# Nanobody mutations against a Serratia monooxygenase

The target is an antibiotic biosynthesis monooxygenase from Serratia.

Target sequence: MFIAIYQFSVKPGHEHAFRQAWLALTQGIYLQRGSLGSRLHRDMGGQFIGYAQWPSRVAWESAGDIQLDERYRQARERMRATLLADKTLFEMEVTDDYLQIRPFD

Starting nanobody, numbered sequentially along the chain: EVQLVESGGGLVQPGGSLRLSCAASGFTLSDGYNSWVRQAPGKGLEWIGRIDDDGTTLYNPSLKSLVTISRDNSKNTLYLQMNSLRAEDTATYYCATRLSSSFVHDGKSYWGQGTTVTVSS

Predicted structure:
Amino acid sequence: MFIAIYQFSVKPGHEHAFRQAWLALTQGIYLQRGSLGSRLHRDMGGQFIGYAQWPSRVAWESAGDIQLDERYRQARERMRATLLADKTLFEMEVTDDYLQIRPFD
Amino acid sequence: EVQLVESGGGLVQPGGSLRLSCAASGFTLSDGYNSWVRQAPGKGLEWIGRIDDDGTTLYNPSLKSLVTISRDNSKNTLYLQMNSLRAEDTATYYCATRLSSSFVHDGKSYWGQGTTVTVSS
Repeated sequence: MFIAIYQFSVKPGHEHAFRQAWLALTQGIYLQRGSLGSRLHRDMGGQFIGYAQWPSRVAWESAGDIQLDERYRQARERMRATLLADKTLFEMEVTDDYLQIRPFD
Repeated sequence: EVQLVESGGGLVQPGGSLRLSCAASGFTLSDGYNSWVRQAPGKGLEWIGRIDDDGTTLYNPSLKSLVTISRDNSKNTLYLQMNSLRAEDTATYYCATRLSSSFVHDGKSYWGQGTTVTVSS
């Protein structure tokens, strides 16, 4: 399982619009591009951090080959309009997974 | 029109070395992220590594000691050097490029048709 971590630098005052567009876009990525799911976080410095799960690095690298439906492409453009910058912070393979409901039973 | 053409494949003896080339047209390789991927017969795609727009390389940890990725920007050509080849390295080798790793970019990849490497005595 492959993990990507993103940093989003959002224009001041655009945080709500960013979150709404991110939610819409992430649904399309899950439904149409084979993502295993995502989370959005805010760090102590106020930056938004995205966590995404993928079946493999190749799936993540080639996800753009699948065209999203119009509503999701429009969400991408709305999200882009809220950003000063974005970048990929980490690209990781899962080696050991203890994210279980009962990891110590 | 973006085109990527792999070359340099063929038959090679075990323990040998081979350099594959990927010539790009319609796109400047140093504007994007350039990858090598291989597919052994009857198997899935295996990611080999990537060279980023700034020249930083990243490798599959299981292949890192066997391969080197480089780019000649003046020839707009990506290279894969492979050493100490074994039968398990028999595969079709593809180059691929995309414009950026940004989450909001299209992320569309362009792929070559592949070049076949056969490692056999």

All structures and binding outcomes here are computed predictions, and none comes from an experiment.

## The CDR3 loop

The first mutant, V104E, is predicted to bind about as tightly as the starting design. In the binder's CDR3, Val104 rests against target Met79 and Leu83, whereas glutamate forms salt bridges with target Arg33, Arg76 and Arg80. The new charge pairs may only just repay the lost hydrophobic contact and the cost of taking a carboxylate out of water. Valine stays.

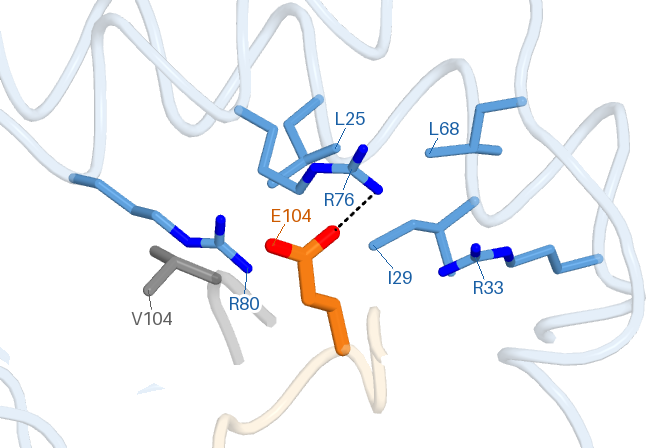
V104E near target Arg33, Arg76 and Arg80, with the old binder laid onto the new pose, the old side chain gray, the new one orange and target residues blue. Here and below, any dashes link polar atoms that lie close in one sampled model; only those that persist from model to model count as bonds in the text.

S101L+H105S is predicted to boost binding greatly and becomes the best design so far. Binder residue 101 gives up a backbone hydrogen bond to target Thr88, and its leucine only grazes target Tyr6, Trp60, Thr88 and Glu91. Binder residue 105 is peripheral before and after. Elsewhere, binder Ser35 and Trp47 gain hydrogen bonds to target Glu61, although two salt bridges disappear. The nanobody may be seated better overall, but neither mutation can be credited alone.

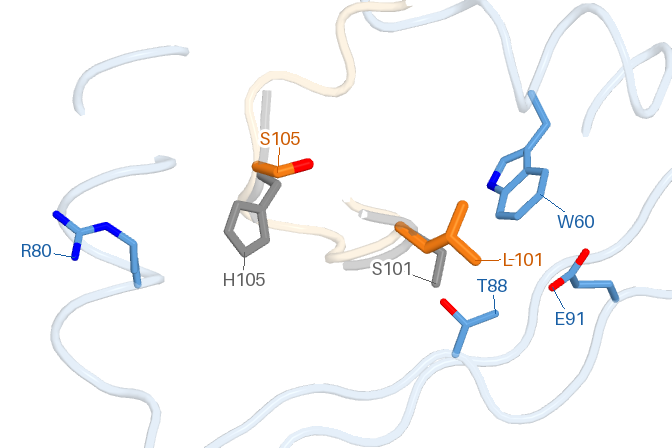
S101L+H105S with target Trp60, Arg80, Thr88 and Glu91.

With L101H, the new design is predicted to bind much more weakly. Histidine lies against target Trp60 and Glu61 and restores the backbone bond to target Thr88, but binder Trp47 loses its hold on target Glu61. A polar ring here may cost the neighboring interactions more than it contributes.

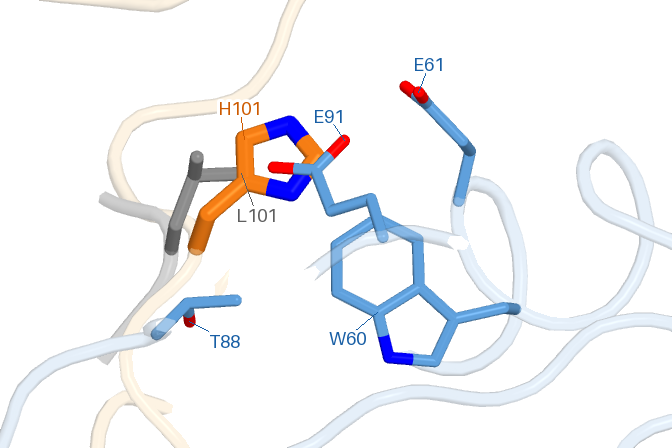
L101H with target Trp60, Glu61, Thr88 and Glu91.

R98S is predicted to diminish binding. Binder Arg98 reaches from CDR3 to hydrogen-bond with the backbone of target Trp60 and Glu61, and it lies against the latter. Serine keeps no lasting contact, probably because it is too short to span the gap.

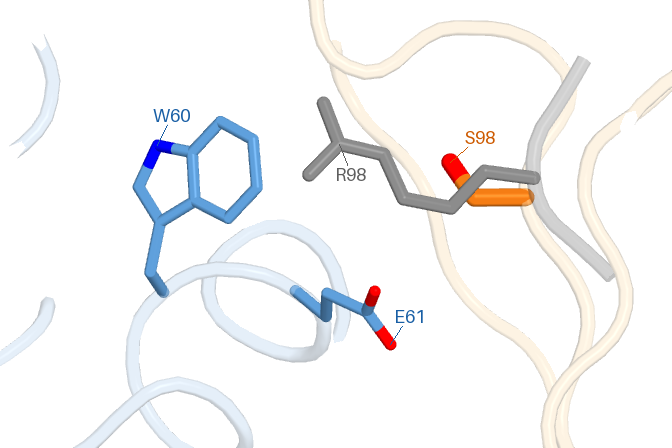
R98S beside target Trp60 and Glu61.

## CDR2 and CDR3 together

The mutant D52N+L99K is predicted to bind more tightly, and both mutations are carried forward. Neither binder position, 52 in CDR2 or 99 in CDR3, contacts the target consistently before or after. However, binder Arg98 gains a salt bridge to target Glu61, and binder Leu101 settles against target Trp60 and Glu61, while some contacts farther along the loop are lost. Both mutations make the binder more positive, which might suit the site's acidic residues, but direct contacts do not explain the gain.

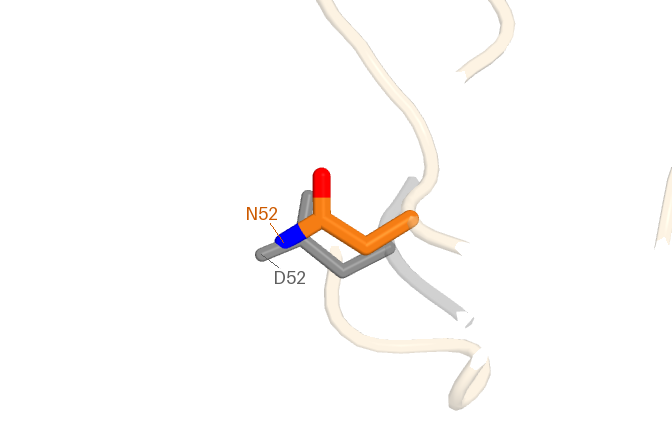
D52N, with no target residue close enough to draw.

For L58Y+F103H, the prediction is much weaker binding than for the best design so far. Binder Phe103 occupies a hydrophobic pocket formed by target Tyr6, Phe8, Trp22, Leu25, Ile29 and Met79. The smaller, more polar histidine leaves it for target Trp60 and Ala63. In CDR2, Leu58 only skims target Arg57 and Glu91, and tyrosine holds no contact there. The vacated pocket is the likelier cause, though the two mutations are not separated.

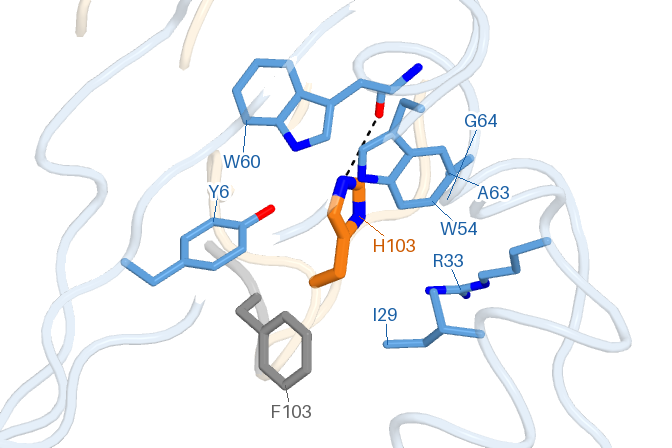
F103H among target Tyr6, Ile29, Trp60 and Ala63.

R50S+S109N is predicted to diminish binding sharply. Arg50, in the binder's CDR2, forms salt bridges with target Glu61 and Glu91 despite the like charge of target Arg57 nearby. Serine offers only a hydrogen bond to that Glu61. In CDR3, Asn109 keeps the serine's bonds to target Asp65 and adds one to the backbone of target Glu61. Losing the charge pairs plausibly outweighs both this addition and the new hydrogen bonds from binder Tyr33.

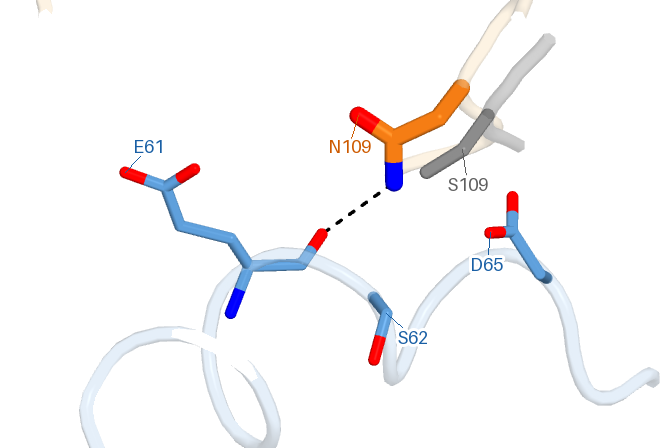
S109N beside target Glu61, Ser62 and Asp65.

## CDR3 from residue 101 to residue 109

L101R is predicted to bind much more weakly than the best design so far. Binder Leu101 leans on target Trp60 and Glu61, but arginine finds no stable partner, even with that glutamate available. Binder Ser35 and Trp47 also lose their hydrogen bonds to target Glu61. If extra positive charge helps, its placement seems to matter.

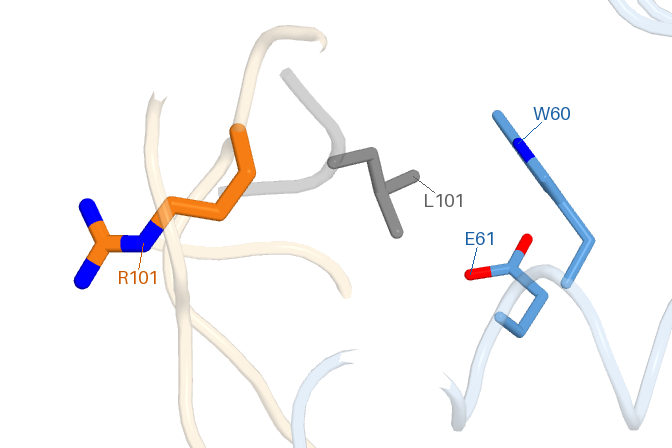
L101R beside target Trp60 and Glu61.

Repeated with D52N+L99K in place, L101H is again predicted to diminish binding greatly. Histidine keeps the contact with target Trp60 and adds a backbone bond to target Thr88, but neither it nor binder Trp47 rests against target Glu61. That Trp47 contact disappears in both histidine mutants and the arginine mutant, suggesting that leucine helps preserve the surrounding fit.

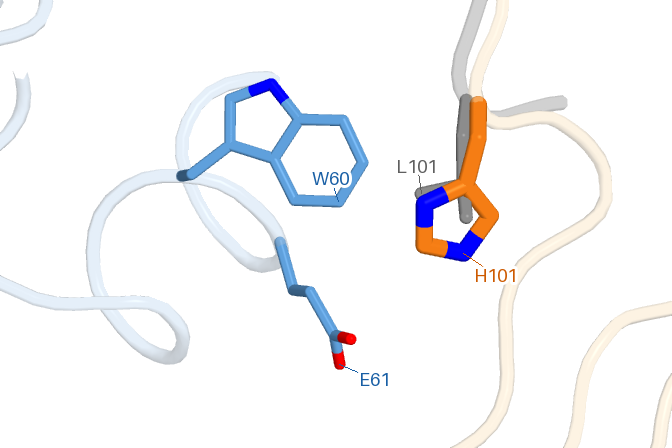
L101H beside target Trp60 and Glu61.

Weaker binding is predicted for S102G+S109L. Glycine removes the hydrogen bond from binder Ser102 to target Asp86 and may loosen the loop. Binder Leu109 touches target Ser62 but loses both the side-chain and backbone bonds to target Asp65. Each mutation takes a polar partner away from a carboxylate, so either could be responsible.

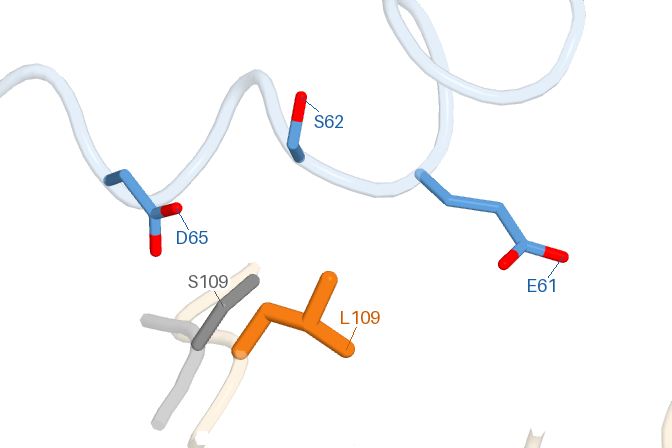
S109L with target Glu61, Ser62 and Asp65.

On its own, S109N is predicted to boost binding, and it joins the best design so far. Asparagine retains the hydrogen bonds to target Asp65, fits against that residue and reaches the backbone of target Glu61. Its longer amide side chain seems to suit this polar stretch of helix. The result also points to R50S as the damaging half of R50S+S109N, which starts from the same design.

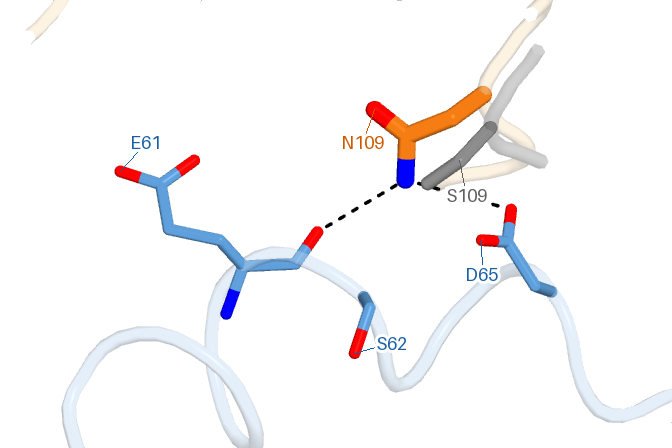
S109N with target Glu61, Ser62 and Asp65.

S102H+N109H is predicted to bind far more weakly. Binder His102 engages target Asp86 more extensively than serine does, while binder His109 keeps its backbone-mediated bonds but loses the side-chain bond to target Asp65. Binder Trp47 and Arg98 also stop nestling against target Glu61. The bulkier rings may disturb the fit, though their effects cannot be told apart.

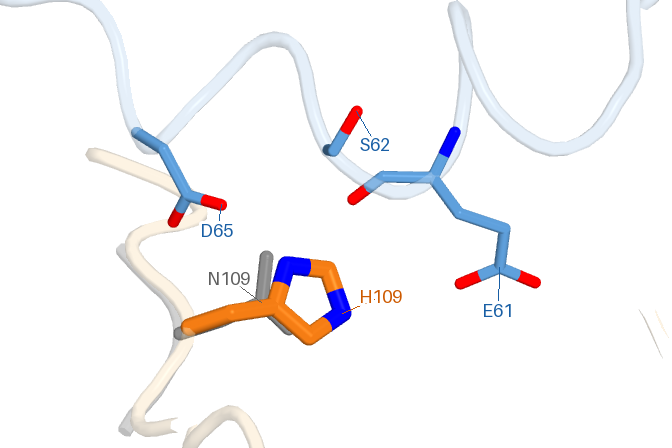
N109H beside target Glu61, Ser62 and Asp65.

The pair L101S+S105F is predicted to diminish binding. In the best design so far, binder Leu101 only brushes target Thr88 and Glu91, and binder Ser105 brushes target Arg76. Neither replacement holds a contact, so the new aromatic ring gains no evident partner. The harm may be indirect, since binder Trp47 and Arg98 both lose contacts with target Glu61.

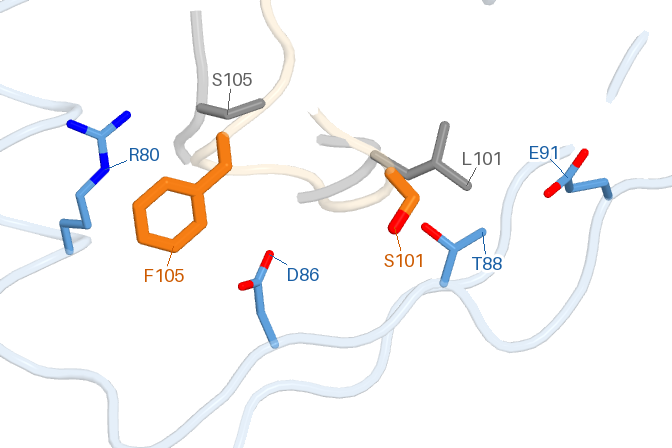
L101S+S105F with target Arg80, Asp86, Thr88 and Glu91.

## Around target Glu61 and the hydrophobic pocket

With S35T+D106F, the nanobody is predicted to bind more weakly. In CDR1, Thr35 turns a glancing contact with target Glu61 into a hydrogen bond. In CDR3, residue 106 trades its backbone bond to target Arg33 for packing against target Trp60 and Glu61. Binder Arg98 meanwhile loses its salt bridge to that glutamate, perhaps because the added bulk crowds it.

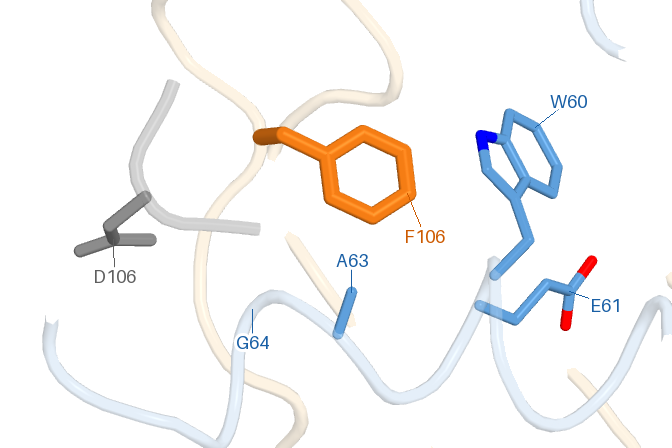
D106F near target Trp60, Glu61, Ala63 and Gly64, with the old binder laid onto the new pose.

S35E+R98T is predicted to diminish binding severely. The mutant cannot be placed reliably on the target, so its contacts are unknown. It removes binder Arg98, a salt-bridge partner of target Glu61, and puts a negative charge where binder Ser35 sits near that same glutamate. Repulsion is a reasonable guess.

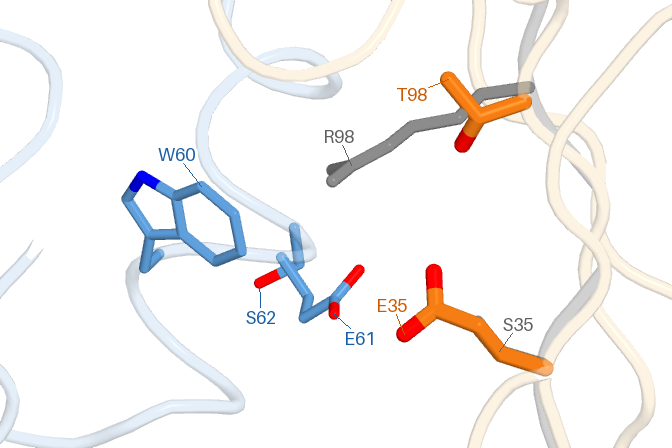
S35E+R98T laid onto the earlier design's pose, near target Trp60, Glu61 and Ser62.

Much weaker binding is predicted for R50G+F103Y. Binder Tyr103 keeps the phenylalanine's pocket contacts and adds a hydrogen bond to target Thr26. Binder Gly50, however, loses the salt bridges to target Glu61 and Glu91. Given R50S, the missing arginine is the stronger suspect, although burying a hydroxyl could also carry a cost.

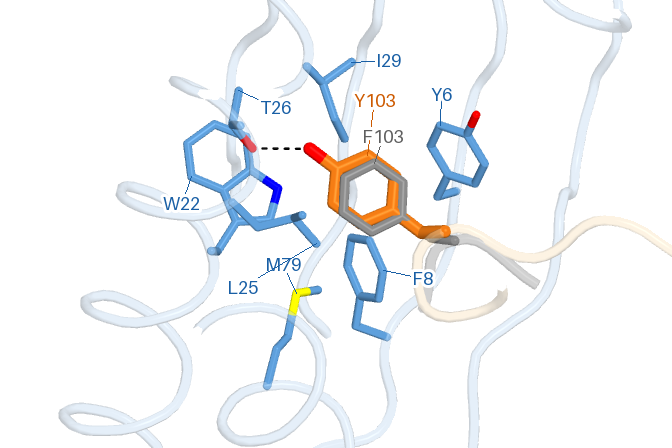
F103Y among target Tyr6, Phe8, Trp22, Leu25, Thr26, Ile29 and Met79.

## The whole interface

The best design overall carries D52N+L99K+S101L+H105S+S109N and is predicted to bind much more tightly than the start, with a confidently modelled interface.

Final sequence: EVQLVESGGGLVQPGGSLRLSCAASGFTLSDGYNSWVRQAPGKGLEWIGRINDDGTTLYNPSLKSLVTISRDNSKNTLYLQMNSLRAEDTATYYCATRKSLSFVSDGKNYWGQGTTVTVSS

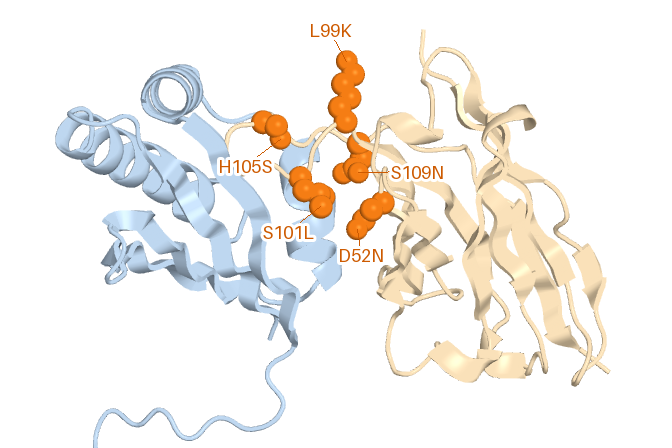
The final complex, with the target pale blue, the binder pale orange and side chains that differ from the start as orange spheres.

The predictions favor a binder with a hydrophobic aromatic ring, Phe103, in the pocket around target Trp22, and with Arg50 and Arg98 pairing with target Glu61, the former also with target Glu91. They favor compact hydrogen-bonding side chains opposite the target's aspartates: binder Asn109 for Asp65 and, less certainly, binder Ser102 for Asp86. Framework residues Leu45, Trp47 and Trp111 add contacts but are never varied.

Leucine is the preferred residue at binder position 101 despite its light contact, while position 104 accepts valine or glutamate. The changes to avoid are histidine or arginine at binder position 101, removal of either interface arginine and, on the evidence of paired mutations, histidine at 103, glutamate at 35, and leucine or histidine at 109.